Pairing a minibinder with a strand of a bacterial NUDIX hydrolase

A methionine offers its long, flexible, nonpolar side chain at one end of the binding site on this target, a bacterial NUDIX hydrolase. Along the same strand, valines alternate with arginines, so a partner meets hydrophobic surface, positive charge and backbone hydrogen-bonding groups side by side.

Target sequence: MMKKIVGAIWRKLSPLARLKIVRVTQTKFTASVAAIVENENGEILLLDHVLRPDSGWGIPGGFLGYGEQPAEAVRRELIEETGLELEMVEMVRVRVVNRHIEILFRAKAKGFASVKSHEINSARWFKVDEMPEKMNQTQKLIIKSLLKNGL

Starting binder, 73 residues: SEELARRVAAKIIELALDYAIDFGYTEVEVDIVRNPDGTGTFYITVSSNPDDPNDRDFFRYESATGKAVKLPN

This is the structural model for those sequences.
């Protein structure tokens, strides 16, 4: 009984009204991008983020913007935060958790990393074995794993 | 090459979404490991309960067959 009534109402809605109802009910994903950035000396770039609750230091990144490809987003984030232009940007990992997509790249860059954002306290190059003590251990493990595999 | 990098990125994302959406795993991680011959091997780690480290399965995607092979734990 109820299914027949609902189906009759649905069929009488305009195509635009049906599309709007479908769009409101669709599951949505968020996406973020991050990059392990290496210089000529095998050092990696870390940023000390003002609002990062645990350690401050971590892999640079940010949310994917509407209309951006992931590689464009990670290039934009690095320019905005540090002024660095990335080279050899390559996707190396995608993780999906709780309708959030984490996209990890590896890249290279040269030069001095300037602090260009109010959200950043510092930007520095670190030797892999001298990463900050209080930095998130999962991020340290990911960095070591990627560099050990000869990337 | 740029074309190869694009195809690799597309495959990583495709595999991640297949397992997260079509197979419904709560957490999916897809990695690529470069082989000496320049090809890539895709590894897929999945979990339905990410708080339980024993609730994980591992797969290797084989480009030659277009299928993922479950790996022993």

All structures and binding outcomes described here are computer predictions, not laboratory measurements.

In the starting design, the binder's first strand pairs with the target strand: binder V28, V30 and I32 make backbone hydrogen bonds to target V96, V94 and V92, respectively. Salt bridges join binder E27 to target R95, binder E29 and D31 to target R93, and binder R34 to target E90. The binder's first helix rests against target M91, V94, V96 and F29. Each trial makes one mutation in the best design so far.

Trial 1 is V28->E, and the variant is predicted to be a far worse binder than the starting design. Binder V28 pairs with the backbone of target V96, whereas the variant has no reliable placement on the target. Glutamate has the same backbone groups, so the likely trouble is its charge or its weaker preference for strands.

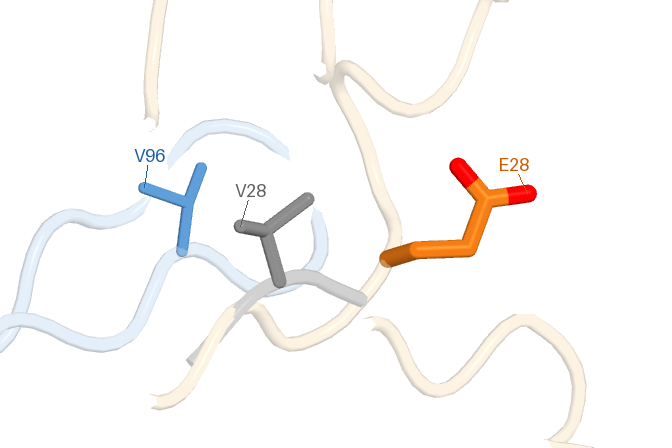
V28->E laid onto the earlier pose near target V96, with the old side chain gray, the new one orange and the target blue. Each close-up shows one of several predicted models, with close polar atoms joined by dashes; some don't hold up in repeat predictions, and the text doesn't count them.

Trial 2, E27->L, gives a much looser predicted grip. In the binder strand, E27 forms a salt bridge with target R95 and lies against target V97. Leucine cannot supply the charge, but the variant's docking is too uncertain to show whether that is the cause.

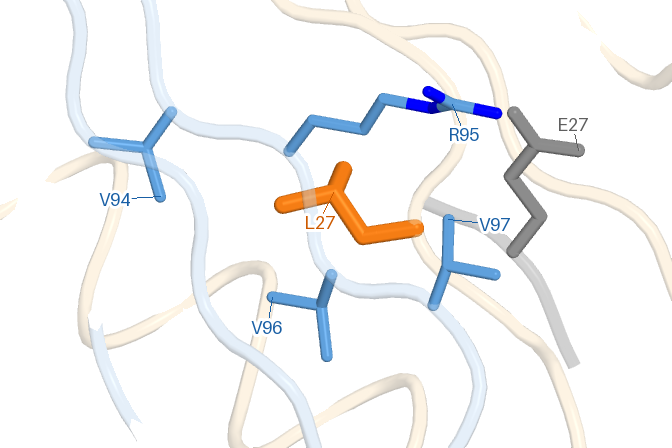
E27->L laid onto the earlier pose beside target R95 and V97.

In trial 3, V30->D likely loses heavily on predicted binding. Binder V30 hydrogen bonds to the backbone of target V94 in the middle of the paired strands, and with aspartate no dependable complex emerges. A charged residue that forms strands poorly may unsettle the center of the pairing.

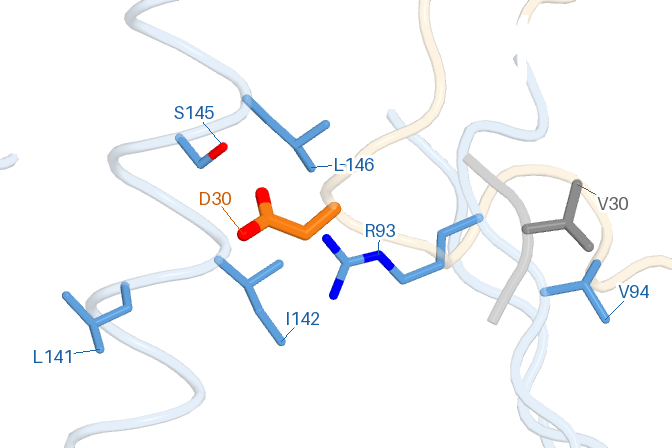
V30->D laid onto the earlier pose, with target residues including R93 and V94.

Trial 4 makes A16->K in the helix, and the modelled variant looks like a much worse binder. The alanine's methyl group sits against target V94, while the lysine variant finds no convincing fit. A long, charged side chain probably suits neither the space nor its nonpolar surroundings.

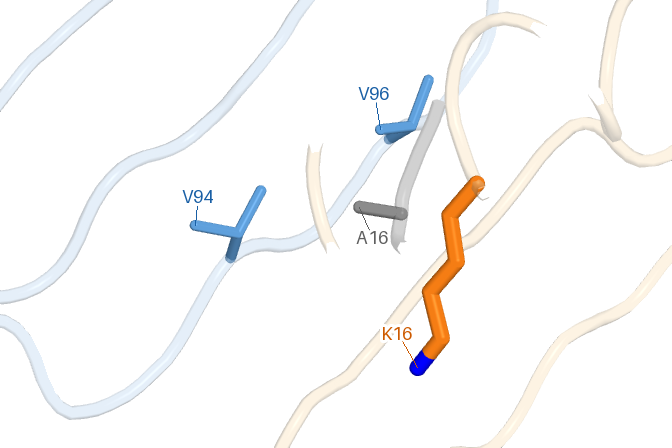
A16->K laid onto the earlier pose near target V94 and V96.

With E27->V in trial 5, the computed grip is far looser. The glutamate's contacts with target R95 and V97 again give way to an uncertain arrangement. Valine favors strands, so strand preference alone does not seem to satisfy this position.

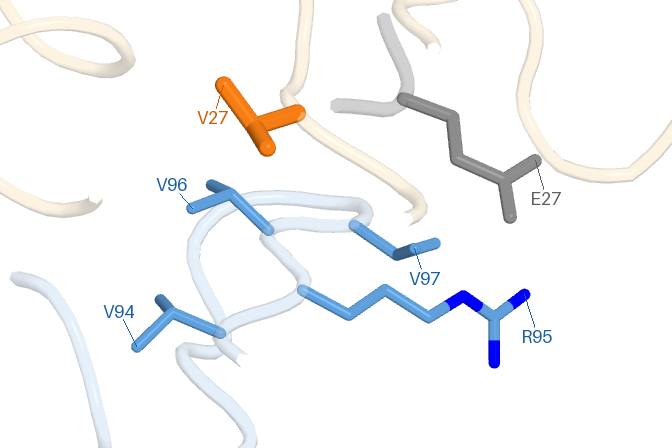
E27->V laid onto the earlier pose alongside target V94 through V97.

Trial 6, A16->M, is expected to lose on binding by a wide margin. Where alanine touches target V94, methionine leaves the binder without a well-defined position. Since a neutral side chain fares as badly as lysine, size is the likelier shared problem.

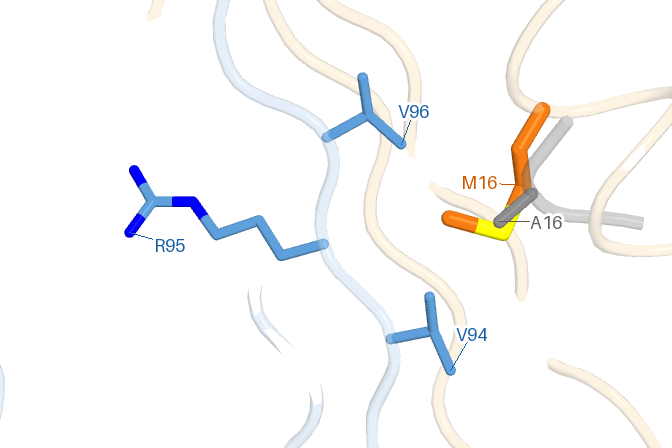
A16->M with target V94, R95 and V96.

Trial 7 is V28->W, which looks like a worse binder in the prediction. The valine's pairing with target V96 is replaced by no trustworthy binding geometry. The loss is smaller than with glutamate, suggesting that bulk costs less here than negative charge.

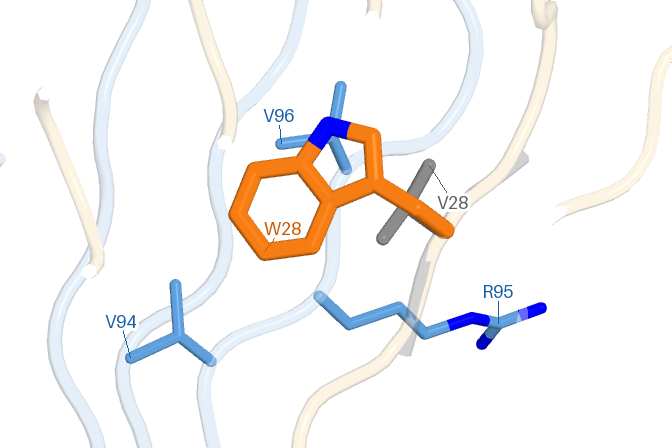
V28->W beside target V94, R95 and V96.

Trial 8, A9->N, makes the predicted grip far tighter. This helix position leans on target M91 both before and after the mutation. The new contacts come from binder R34, which now lies against target E90 and hydrogen bonds to the backbone of target M91. The larger, polar asparagine may help seat this end of the interface, although its own contacts do not explain the gain. The variant becomes the best design so far, and N9 is carried forward.

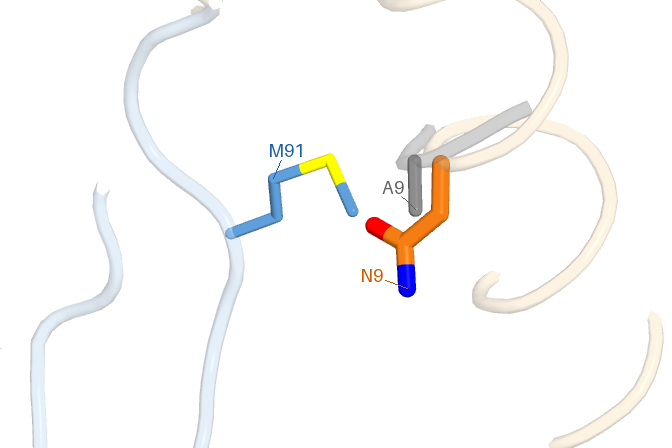
A9->N next to target M91.

In trial 9, I12->Y likely loses badly to the N9 design on computed binding. From the helix, I12 touches target M91 and V94. Tyrosine spreads over target M91 through V94 and hydrogen bonds to the backbones of M91 and V92. Meanwhile, binder I32 loses both its backbone hydrogen bond and its packing with target V92, and binder R34 no longer rests against target E90. The ring appears to make its contacts at the expense of the strand pairing.

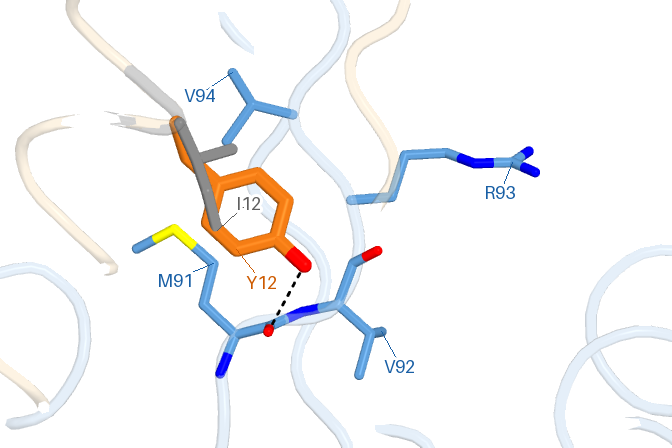
I12->Y with target M91, V92, R93 and V94.

Trial 10, V28->D, yields what is predicted to be a far worse binder. Valine pairs with target V96, but the aspartate variant cannot be placed with confidence. All three replacements are consistent with a preference for a compact, nonpolar, strand-forming side chain.

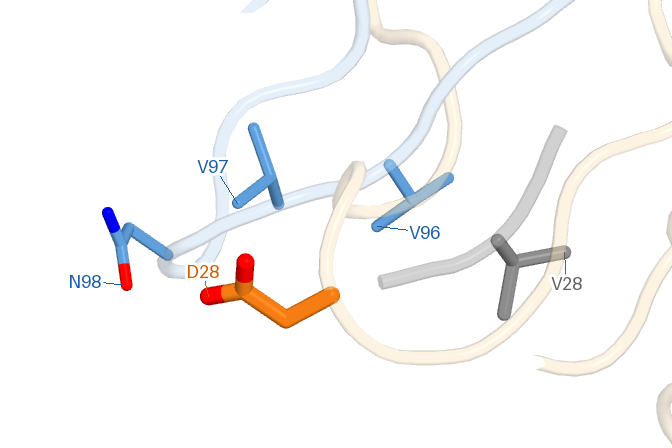
V28->D laid onto the earlier pose near target V96, V97 and N98.

Trial 11 is I12->A, and the modelled grip is tighter than before. Isoleucine contacts target M91 and V94, whereas alanine only grazes V94. Binder I32 gains contact with target M91, and binder D31 gives up its packing against target R93 while keeping the salt bridge. Together with the tyrosine result, this suggests that a small residue leaves room for the binder strand to settle against the target. A12 joins N9 in the best design so far.

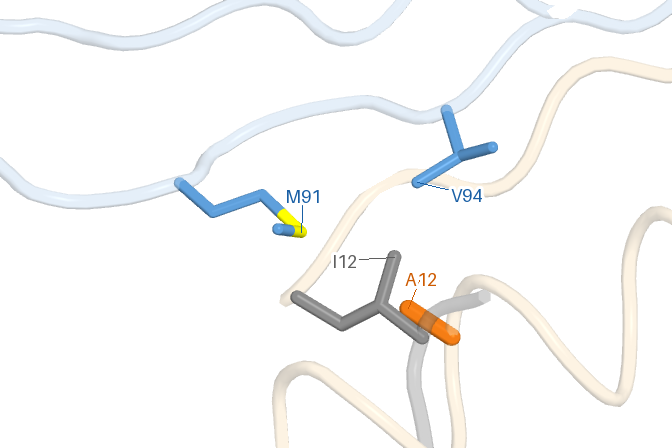
I12->A near target M91 and V94.

In trial 12, E27->Y likely ties with the best design so far on predicted binding and is not kept. Tyrosine gives up the salt bridge to target R95 but lies against both R95 and V97. Binder T26 gains a backbone hydrogen bond with target N98, while binder E29 loses its packing and salt bridge with target R95 and leans on target R93. Charge at position 27 thus seems dispensable if other contacts compensate. Leucine and valine are tested without N9 and A12, however, so the ring may not account for the whole difference.

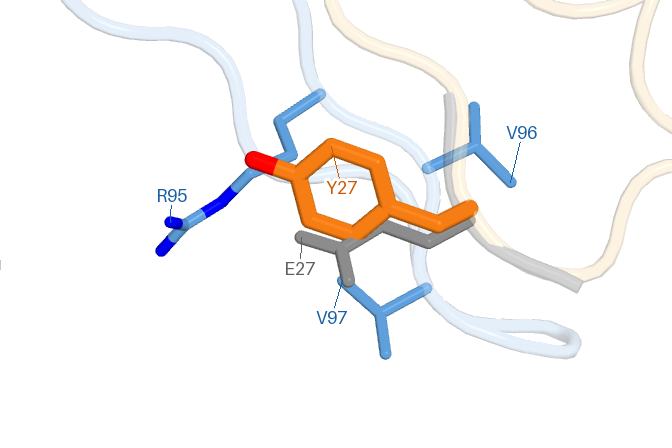
E27->Y beside target R95, V96 and V97.

Trial 13, T26->A, looks like neither a better nor a worse binder in the model. In the binder strand, threonine brushes target V96, V97 and N98, and alanine brushes only V96. Binder Y25 gains a hydrogen bond to target T27 and packing with target T27 and F29, without evident net benefit. T26 stays.

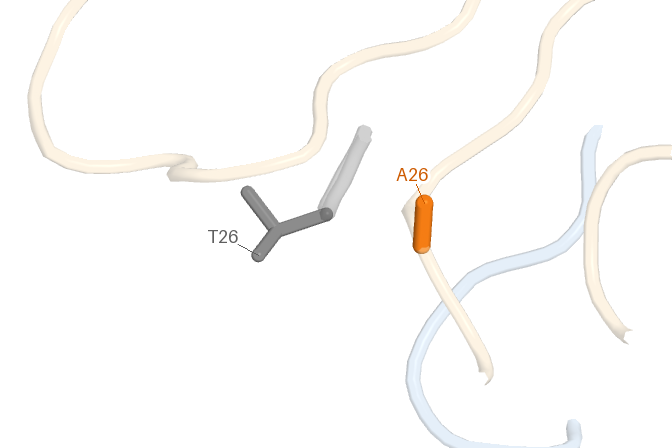
T26->A, with no target residue close enough to be drawn.

With I21->H in trial 14, the expected grip is no tighter or looser. The helix residue I21 touches F29 in a target loop, while the more polar histidine makes no lasting contact. That hydrophobic contact apparently contributes little, and the mutation is not carried forward.

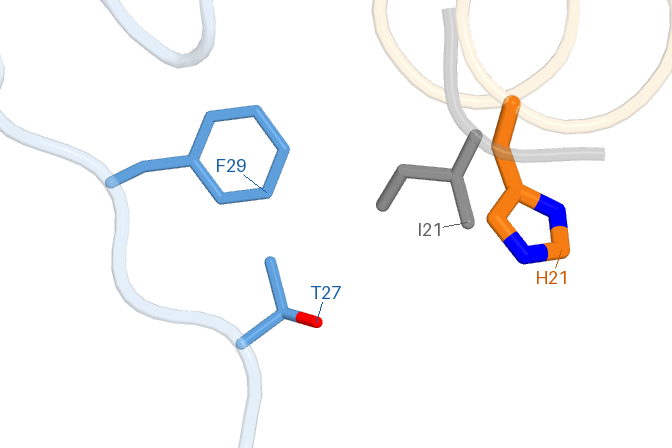
I21->H near target T27 and F29.

Trial 15, R6->K, likely ties on computed binding. Neither side chain at this helix position holds a consistent contact with the target, and both are positively charged, which plausibly explains the tie. R6 is retained.

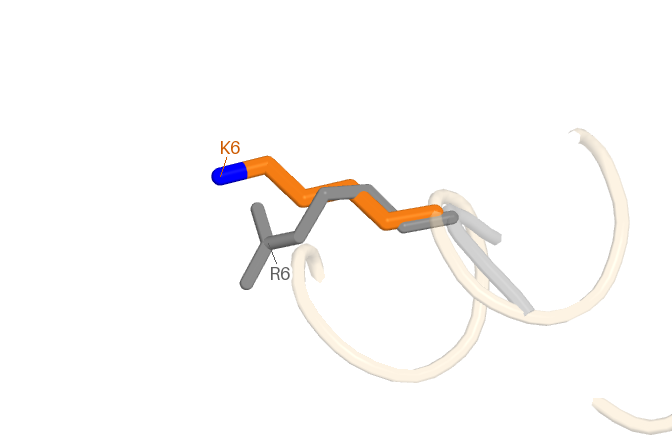
R6->K, with no target residue near enough to appear.

Trial 16 is V30->M, and the variant is predicted to be a worse binder, so V30 stays. The backbone hydrogen bond to target V94 survives, but binder E29 shifts its packing from target R95 to R93 and loses its salt bridge with R95. The same shift accompanies the tie in trial 12, so it is an incomplete explanation. Considering aspartate too, valine's compact, branched shape probably supports this strand better than either replacement.

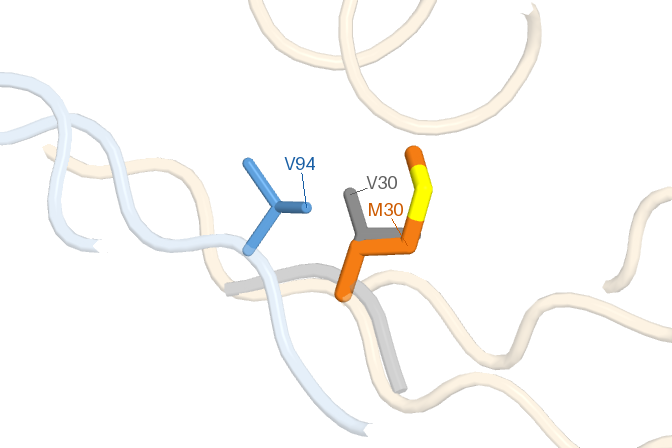
V30->M beside target V94.

The best design overall carries A9->N and I12->A. It is predicted to bind far better than the starting design, with a confidently modelled interface.

Final sequence: SEELARRVNAKAIELALDYAIDFGYTEVEVDIVRNPDGTGTFYITVSSNPDDPNDRDFFRYESATGKAVKLPN

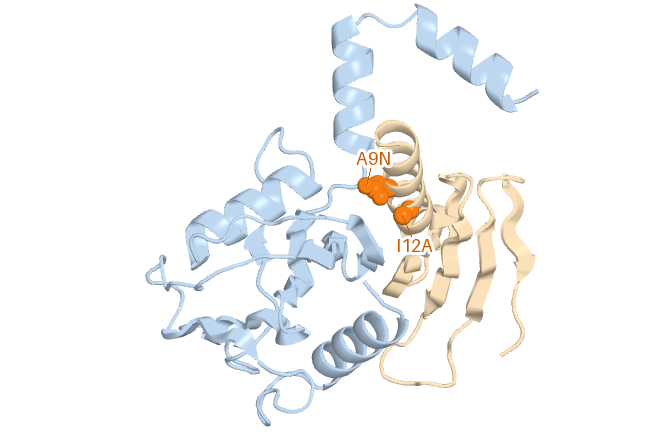
The final complex, with the target pale blue, the binder pale orange and the side chains that differ from the start as orange spheres.

For this target, the predictions favor a binder strand whose positions 28, 30 and 32 pair with the backbone of target V96, V94 and V92, with valine preferred at 28 and 30. Around that pairing, acidic binder residues 27, 29 and 31 meet target R95 and R93, and binder R34 meets target E90. Of those charges only position 27 is varied, and tyrosine can stand in there.

On the binder helix, the predictions favor asparagine at 9, against target M91, and alanine at 12 and 16, near target V94. Binder I13, L17 and A20 cover the surrounding hydrophobic surface, while helix positions 6 and 21 and strand position 26 tolerate the mutations tried. The models argue against bulky side chains at binder positions 12 and 16, acidic or larger ones at 28 and 30, and leucine or valine at 27. They also disfavor extra side-chain contacts that come at the cost of backbone pairing.